The starting design was a nanobody that lay across the strands and a neighbouring helix of its target, a thioredoxin-like fold domain-containing protein from a Sphingomonadales bacterium. All structures and binding effects described here were computed, not measured.

Target: MPIESPKQKLYIELITGSSCPACVTIKERLKTIIDELNPEQINFQEIDVLEEIDYAVELGVINTPAIVLNGKLAFSAVPSLKKLRNTLQDYLK

Starting nanobody: DVQLQESGGGLVQAGGSLRLSCAASGSDLNIIIMGWWRQAPGKEREFVARITNAGYTKLADSVKGRFTISIDSAENTLALQMNRLKPEDTAVYYCFAIQGRQYWGQGTQVTVSS

Computed backbone of the complex, before any changes:
Amino acid sequence: MPIESPKQKLYIELITGSSCPACVTIKERLKTIIDELNPEQINFQEIDVLEEIDYAVELGVINTPAIVLNGKLAFSAVPSLKKLRNTLQDYLK
Amino acid sequence: DVQLQESGGGLVQAGGSLRLSCAASGSDLNIIIMGWWRQAPGKEREFVARITNAGYTKLADSVKGRFTISIDSAENTLALQMNRLKPEDTAVYYCFAIQGRQYWGQGTQVTVSS
């Protein structure tokens, strides 16, 4: 019997740093929104900025946390919950 | 549209190696991220690795030091070198690519026997 996988539509990278309480908060918000929307279509990865400095610089990340959607910087400051949810929903359309 | 075709899966003894390949085809290819996702029966999907078009890699902690991801940009062919394989690496491995939206292959079975 073939195994089928639903199509993933959104790849999220959360760029975090050490001693970053806002990073903890936004990570939990992202996990909650992902579960509300469609976890089968969303891949979420956390990126330690110190481990991938050159990648973060290329993306234009200045501060943590930063939210990268499908390989492009989408939020360089913590967005409102409504704006975050609406933006992620648009990627799933 | 982007079409992805995986190959290189199979049955291997624990401690062995496999090399997975994923060929991308389509018109006007401009892929910015390629990578691998795996899923074992009855388990949630697990991120394995991705590489960006500039060569930046990310591997899951569970495979760091054992797996290497690479891309031949001239042929849009992604490779995953898997060394020191363990039974818990048993899964269907799916290639994915991002070009505006995401694309997935059909998957290739990797089975690691003890």

Numbering runs sequentially along each chain, not by an antibody scheme. The binder's I33, F47 and I98 surrounded target Y11, while CDR2 faced an acidic patch formed by target E13, E52, D54 and E58. CDR3 and the nearby framework met the target's N-terminal loop. Each trial was compared with the parent, the best design up to that point.

Trial 1 combined F96L and I98L in CDR3 and ranked far worse. Binder F96 had made no steady target contact, whereas I98 had rested against target Y11 and N70. The variant could not be placed reliably, so either lost support within the nanobody or a poorer fit at Y11 may have been responsible.

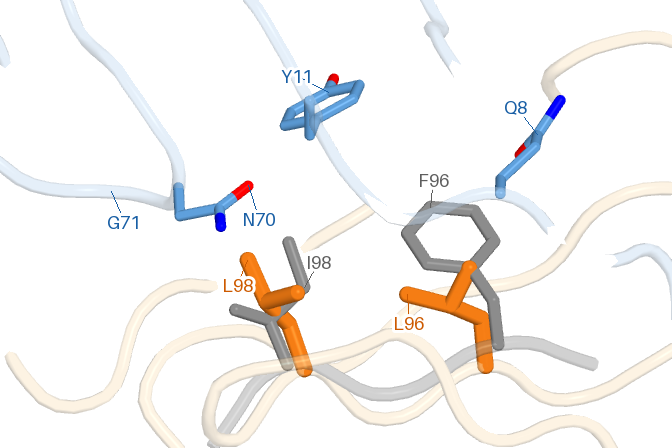
F96L and I98L with target Q8, Y11, N70 and G71, showing old side chains in gray, new ones in orange and target residues in blue. Dashes in these pictures mark polar contacts in a single prediction; the discussion ignores those that don't recur across predictions.

Trial 2 paired I98A with G100N, and the predicted effect was negative, with no dependable binding mode. Alanine would offer target Y11 much less hydrophobic surface than isoleucine. Binder G100 had only grazed target N70, but replacing a glycine can also strain a loop.

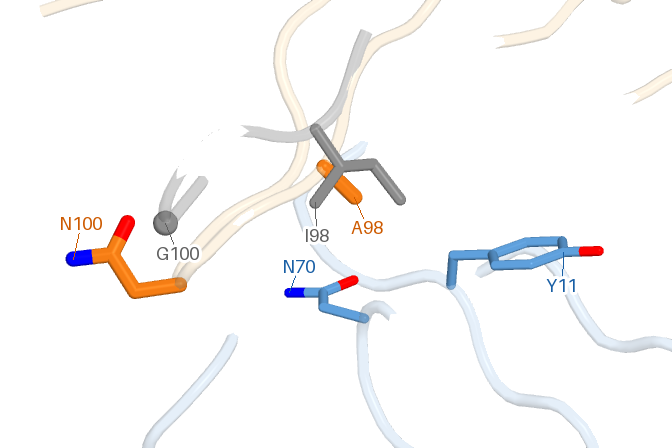
I98A and G100N with target Y11 and N70.

In trial 3, Y56W and G100T together ranked far worse. Binder Y56 had lain on the target helix at D54, Y55 and E58. A bulkier ring there or a branched residue in CDR3 could have disturbed the fit, but the predicted arrangement was too uncertain to tell.

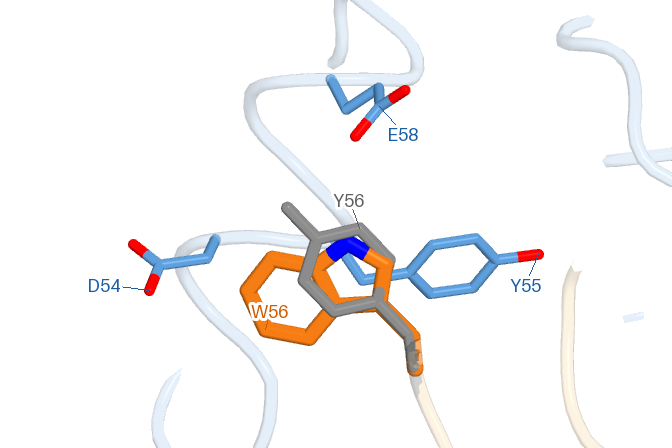
Y56W, laid onto the parent's pose, with target D54, Y55 and E58.

Trial 4 tested A54H with Y56W and left the ranking essentially unchanged. Binder W56 kept the helix contacts, and both new side chains hydrogen-bonded to target E58, although binder I33 lost touch with target Y11. Tryptophan could therefore be accommodated, which cast suspicion on G100T in trial 3, unless H54 was compensating here. The parent was retained.

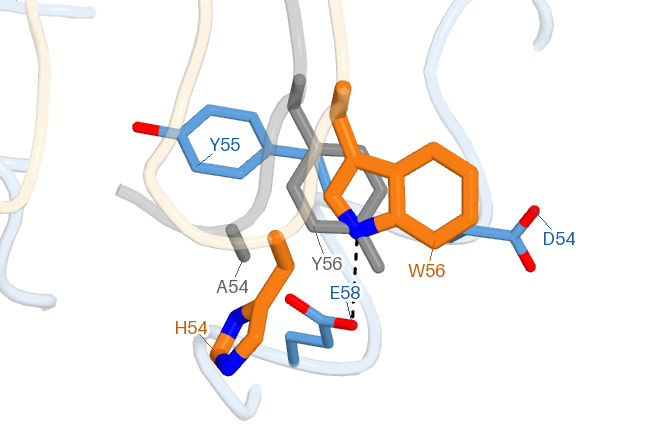
A54H and Y56W with target D54, Y55 and E58.

Trial 5 made the single substitution R50Q, with a strongly negative predicted effect. Binder R50 had formed salt bridges with target E13 and E52, hydrogen-bonded to Y11 and lain against Y11 and Y55. Glutamine is polar but shorter and neutral, and the variant had no well-defined position on the target. This suggested that the arginine's charge and reach anchored the interface.

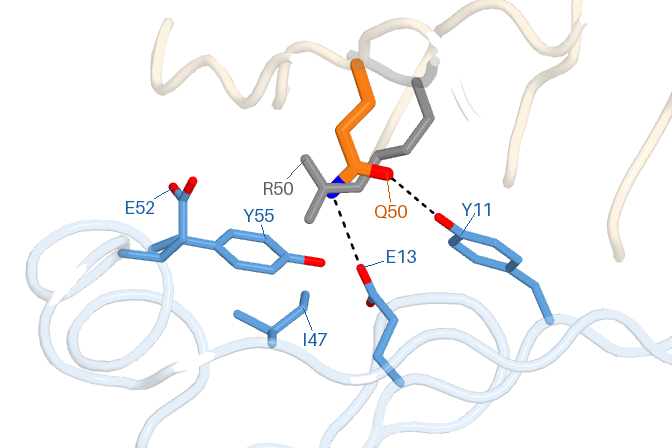
R50Q with target Y11, E13, I47, E52 and Y55.

Y56K and F96Y, in trial 6, ranked far worse and gave no trustworthy complex. Lysine might seem suited to target D54 and E58, but it removed the flat ring that had covered the helix. F96Y also added a hydroxyl at a position with no steady target contact, so the cause remained ambiguous.

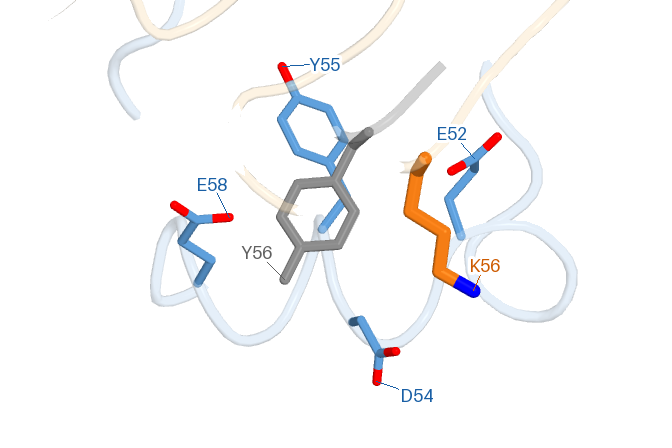
Y56K with target E52, D54, Y55 and E58.

Trial 7 introduced Q102N, which ranked better and gave a new parent. Binder Q102 had hydrogen-bonded to target Q8 and touched Q8 and K9. Asparagine preserved those interactions and added hydrogen bonds to target N70 and the K9 backbone, while binder Y94 came to rest on target P6. Shortening the side chain by one methylene apparently put its amide in a better place between the two target segments.

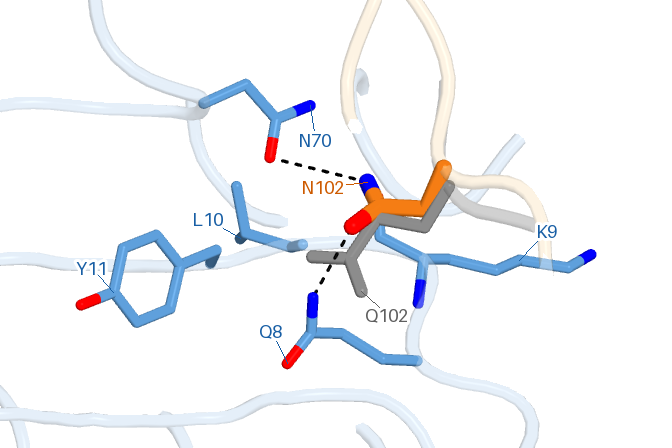
Q102N with target Q8, K9, L10, Y11 and N70.

For R50L in trial 8, the predicted effect was strongly negative, and the binding mode became uncertain. Leucine could in principle pack against target Y11 and Y55, but it offered nothing to E13 and E52. Hydrophobic contact alone seemed unable to replace the arginine.

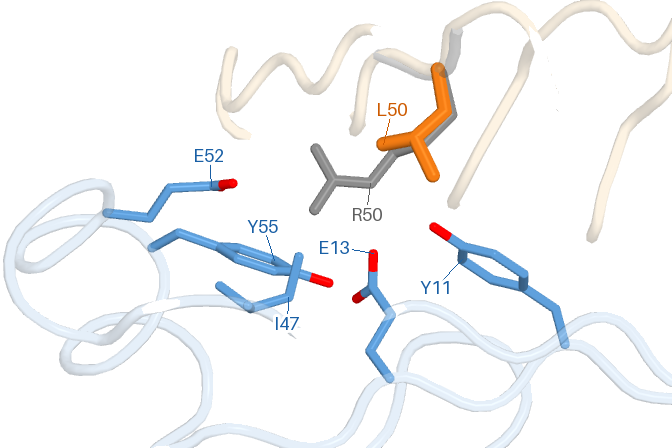
R50L, laid onto the parent's pose, with target Y11, E13, I47, E52 and Y55.

Trial 9 brought in Y56H and K58R and ranked better, so both were carried forward. Binder H56 kept a ring against target D54 and Y55 and made a hydrogen bond to E58, where tyrosine had only packed. In the parent, binder K58 had touched target Q45 and I47 and hydrogen-bonded to the E46 backbone. R58 held on to E46 and I47 while adding a hydrogen bond to Q45 and a salt bridge with E52, plausibly because its broad guanidinium group can engage several partners at once.

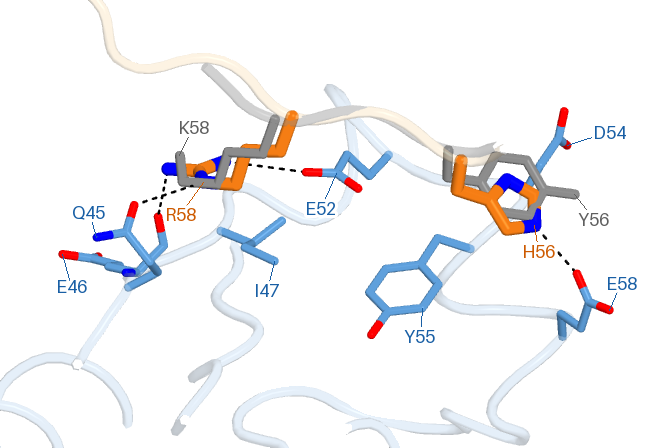
Y56H and K58R with target Q45, E46, I47, E52, D54, Y55 and E58.

Trial 10 reverted one of those substitutions with R58K, and it ranked worse. Lysine still reached target I47 and the E46 backbone, but the Q45 hydrogen bond and E52 salt bridge disappeared, as did contacts from binder W37 to target Q8 and N43. Arginine thus contributed something beyond positive charge, and it stayed. Whether H56 helped on its own was unresolved.

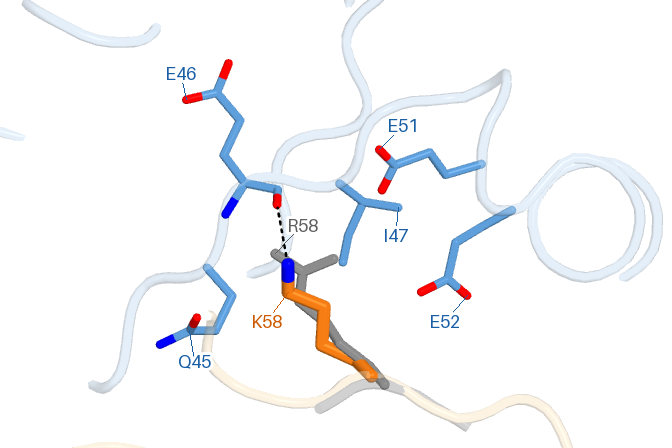
R58K with target Q45, E46, I47, E51 and E52.

R50I and G100H made up trial 11, whose predicted effect was strongly negative. Isoleucine could not maintain the salt bridges to target E13 and E52, and histidine replaced a glycine whose backbone by then hydrogen-bonded to target N70. No reliable complex emerged, and given trials 5 and 8, losing R50 was probably enough to explain that.

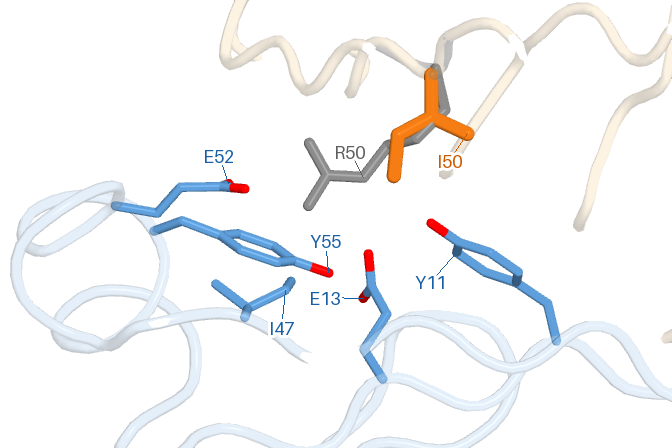
R50I, laid onto the parent's pose, with target Y11, E13, I47, E52 and Y55.

Trial 12, R50S with R58L, ranked far worse and could not be positioned with any certainty. Both binder arginines had paired with target E52. A short serine and a nonpolar leucine presumably left that glutamate and target E13 without their charged partners.

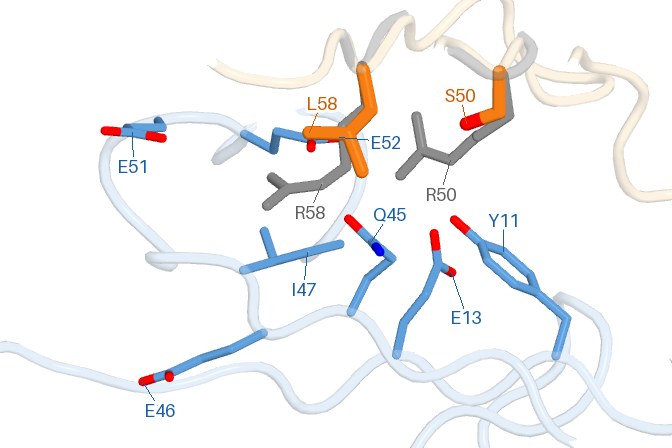
R50S and R58L, laid onto the parent's pose, with target Y11, E13, Q45, E46, I47, E51 and E52.

With I33N and R58G in trial 13, the predicted effect was again strongly negative, and the placement was unreliable. Asparagine put a polar group where isoleucine had met target Y11, while glycine removed the side chain that had spanned target Q45, E46, I47 and E52. Either could have been costly.

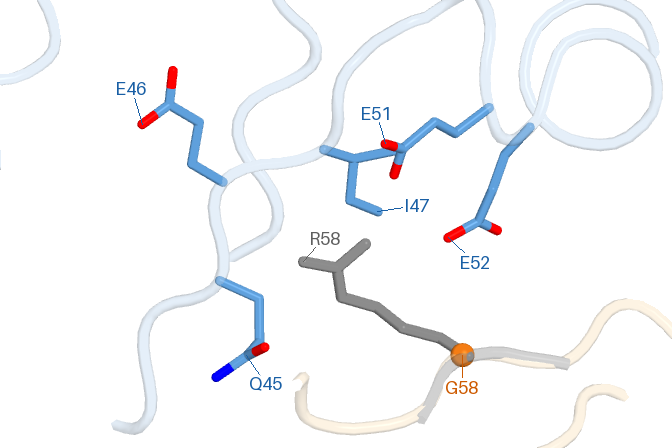
R58G, laid onto the parent's pose, with target Q45, E46, I47, E51 and E52.

Trial 14 combined I33M with A54K, ranked better and supplied the next parent. Binder M33 packed on target Y11 as isoleucine had. K54 lay against target E58, which alanine had scarcely reached, and its charge probably suited that acidic surface, although no salt bridge was seen. Elsewhere, binder H56 gained packing on target E58, F47 lost contact with target Y11, and other framework contacts shifted. Neither substitution could be credited individually.

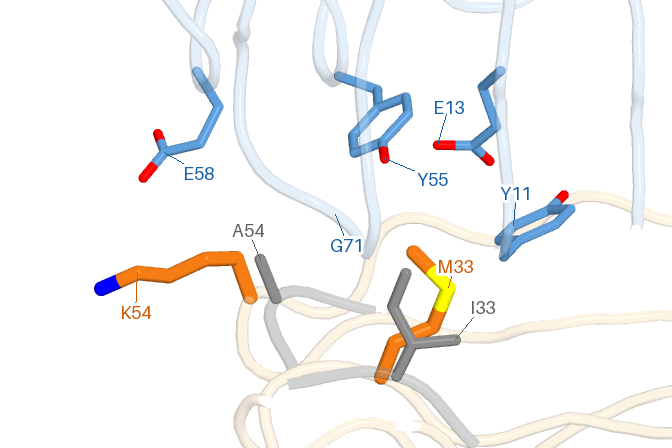
I33M and A54K with target Y11, E13, Y55, E58 and G71.

In trial 15, R50Y plus N102D ranked far worse, with no credible binding mode. Tyrosine offered a ring for target Y55 but no charge for E13 and E52. Aspartate lacked the amide donor that binder N102 had probably used to bond to the target K9 backbone. The loss of R50 made its separate effect impossible to judge.

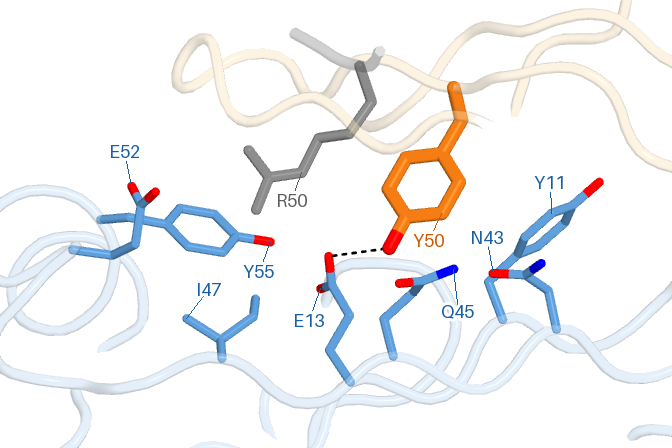
R50Y with target Y11, E13, N43, Q45, I47, E52 and Y55.

Trial 16 tested M33L, and the predicted effect was negative, so methionine stayed. Leucine still packed on target Y11, while binder R45 lost contact with target Q8 and N102 gained it. These contacts did not clearly explain the result, though the flexible, unbranched methionine may have fitted the ring more closely.

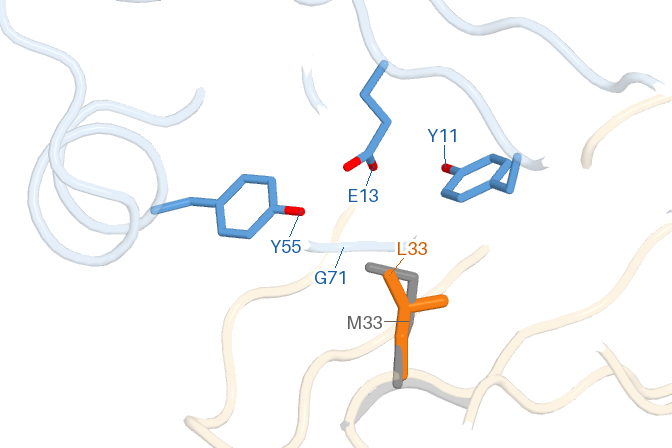
M33L with target Y11, E13, Y55 and G71.

The best design overall came from trial 14 and carried I33M, A54K, Y56H, K58R and Q102N. It ranked far better than the starting nanobody, and its interface was predicted with confidence.

Final nanobody: DVQLQESGGGLVQAGGSLRLSCAASGSDLNIIMMGWWRQAPGKEREFVARITNKGHTRLADSVKGRFTISIDSAENTLALQMNRLKPEDTAVYYCFAIQGRNYWGQGTQVTVSS

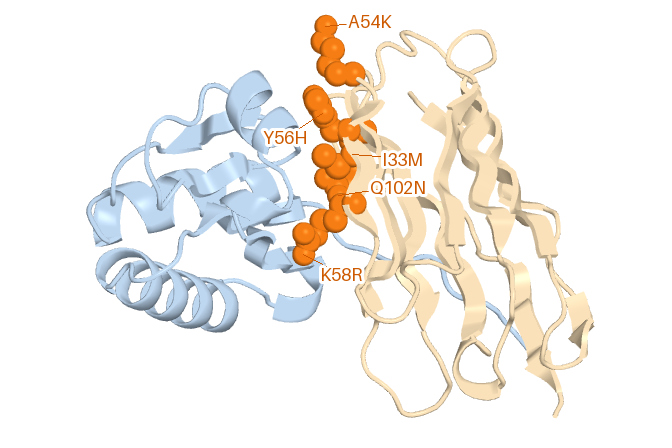
The final complex, with the target in pale blue, the binder in pale orange and side chains that differ from the start as orange spheres.

Above all, the predictions favored positive charge against the target's acidic patch. Binder R50 bridged target E13 and E52, and every variant lacking it ranked far worse. Arginine also outperformed lysine at binder position 58, beside target E46, I47 and E52. Along the target helix at D54, Y55 and E58, the best design had a ring at position 56 and lysine at 54, though neither was tested alone.

Around target Y11, the predictions favored hydrophobic side chains, with methionine preferred to leucine at binder position 33 and isoleucine retained at 98. Near target K9 and N70, they favored the short amide of N102, while framework residues W37, R45, F47, Y94 and W104 completed the interface. The clearest things to avoid were neutral residues at 50, lysine at 58, leucine at 33 and a return to glutamine at 102. Replacing binder F96, I98 or G100 also always accompanied a worse ranking, but only in paired substitutions, so those warnings were less certain.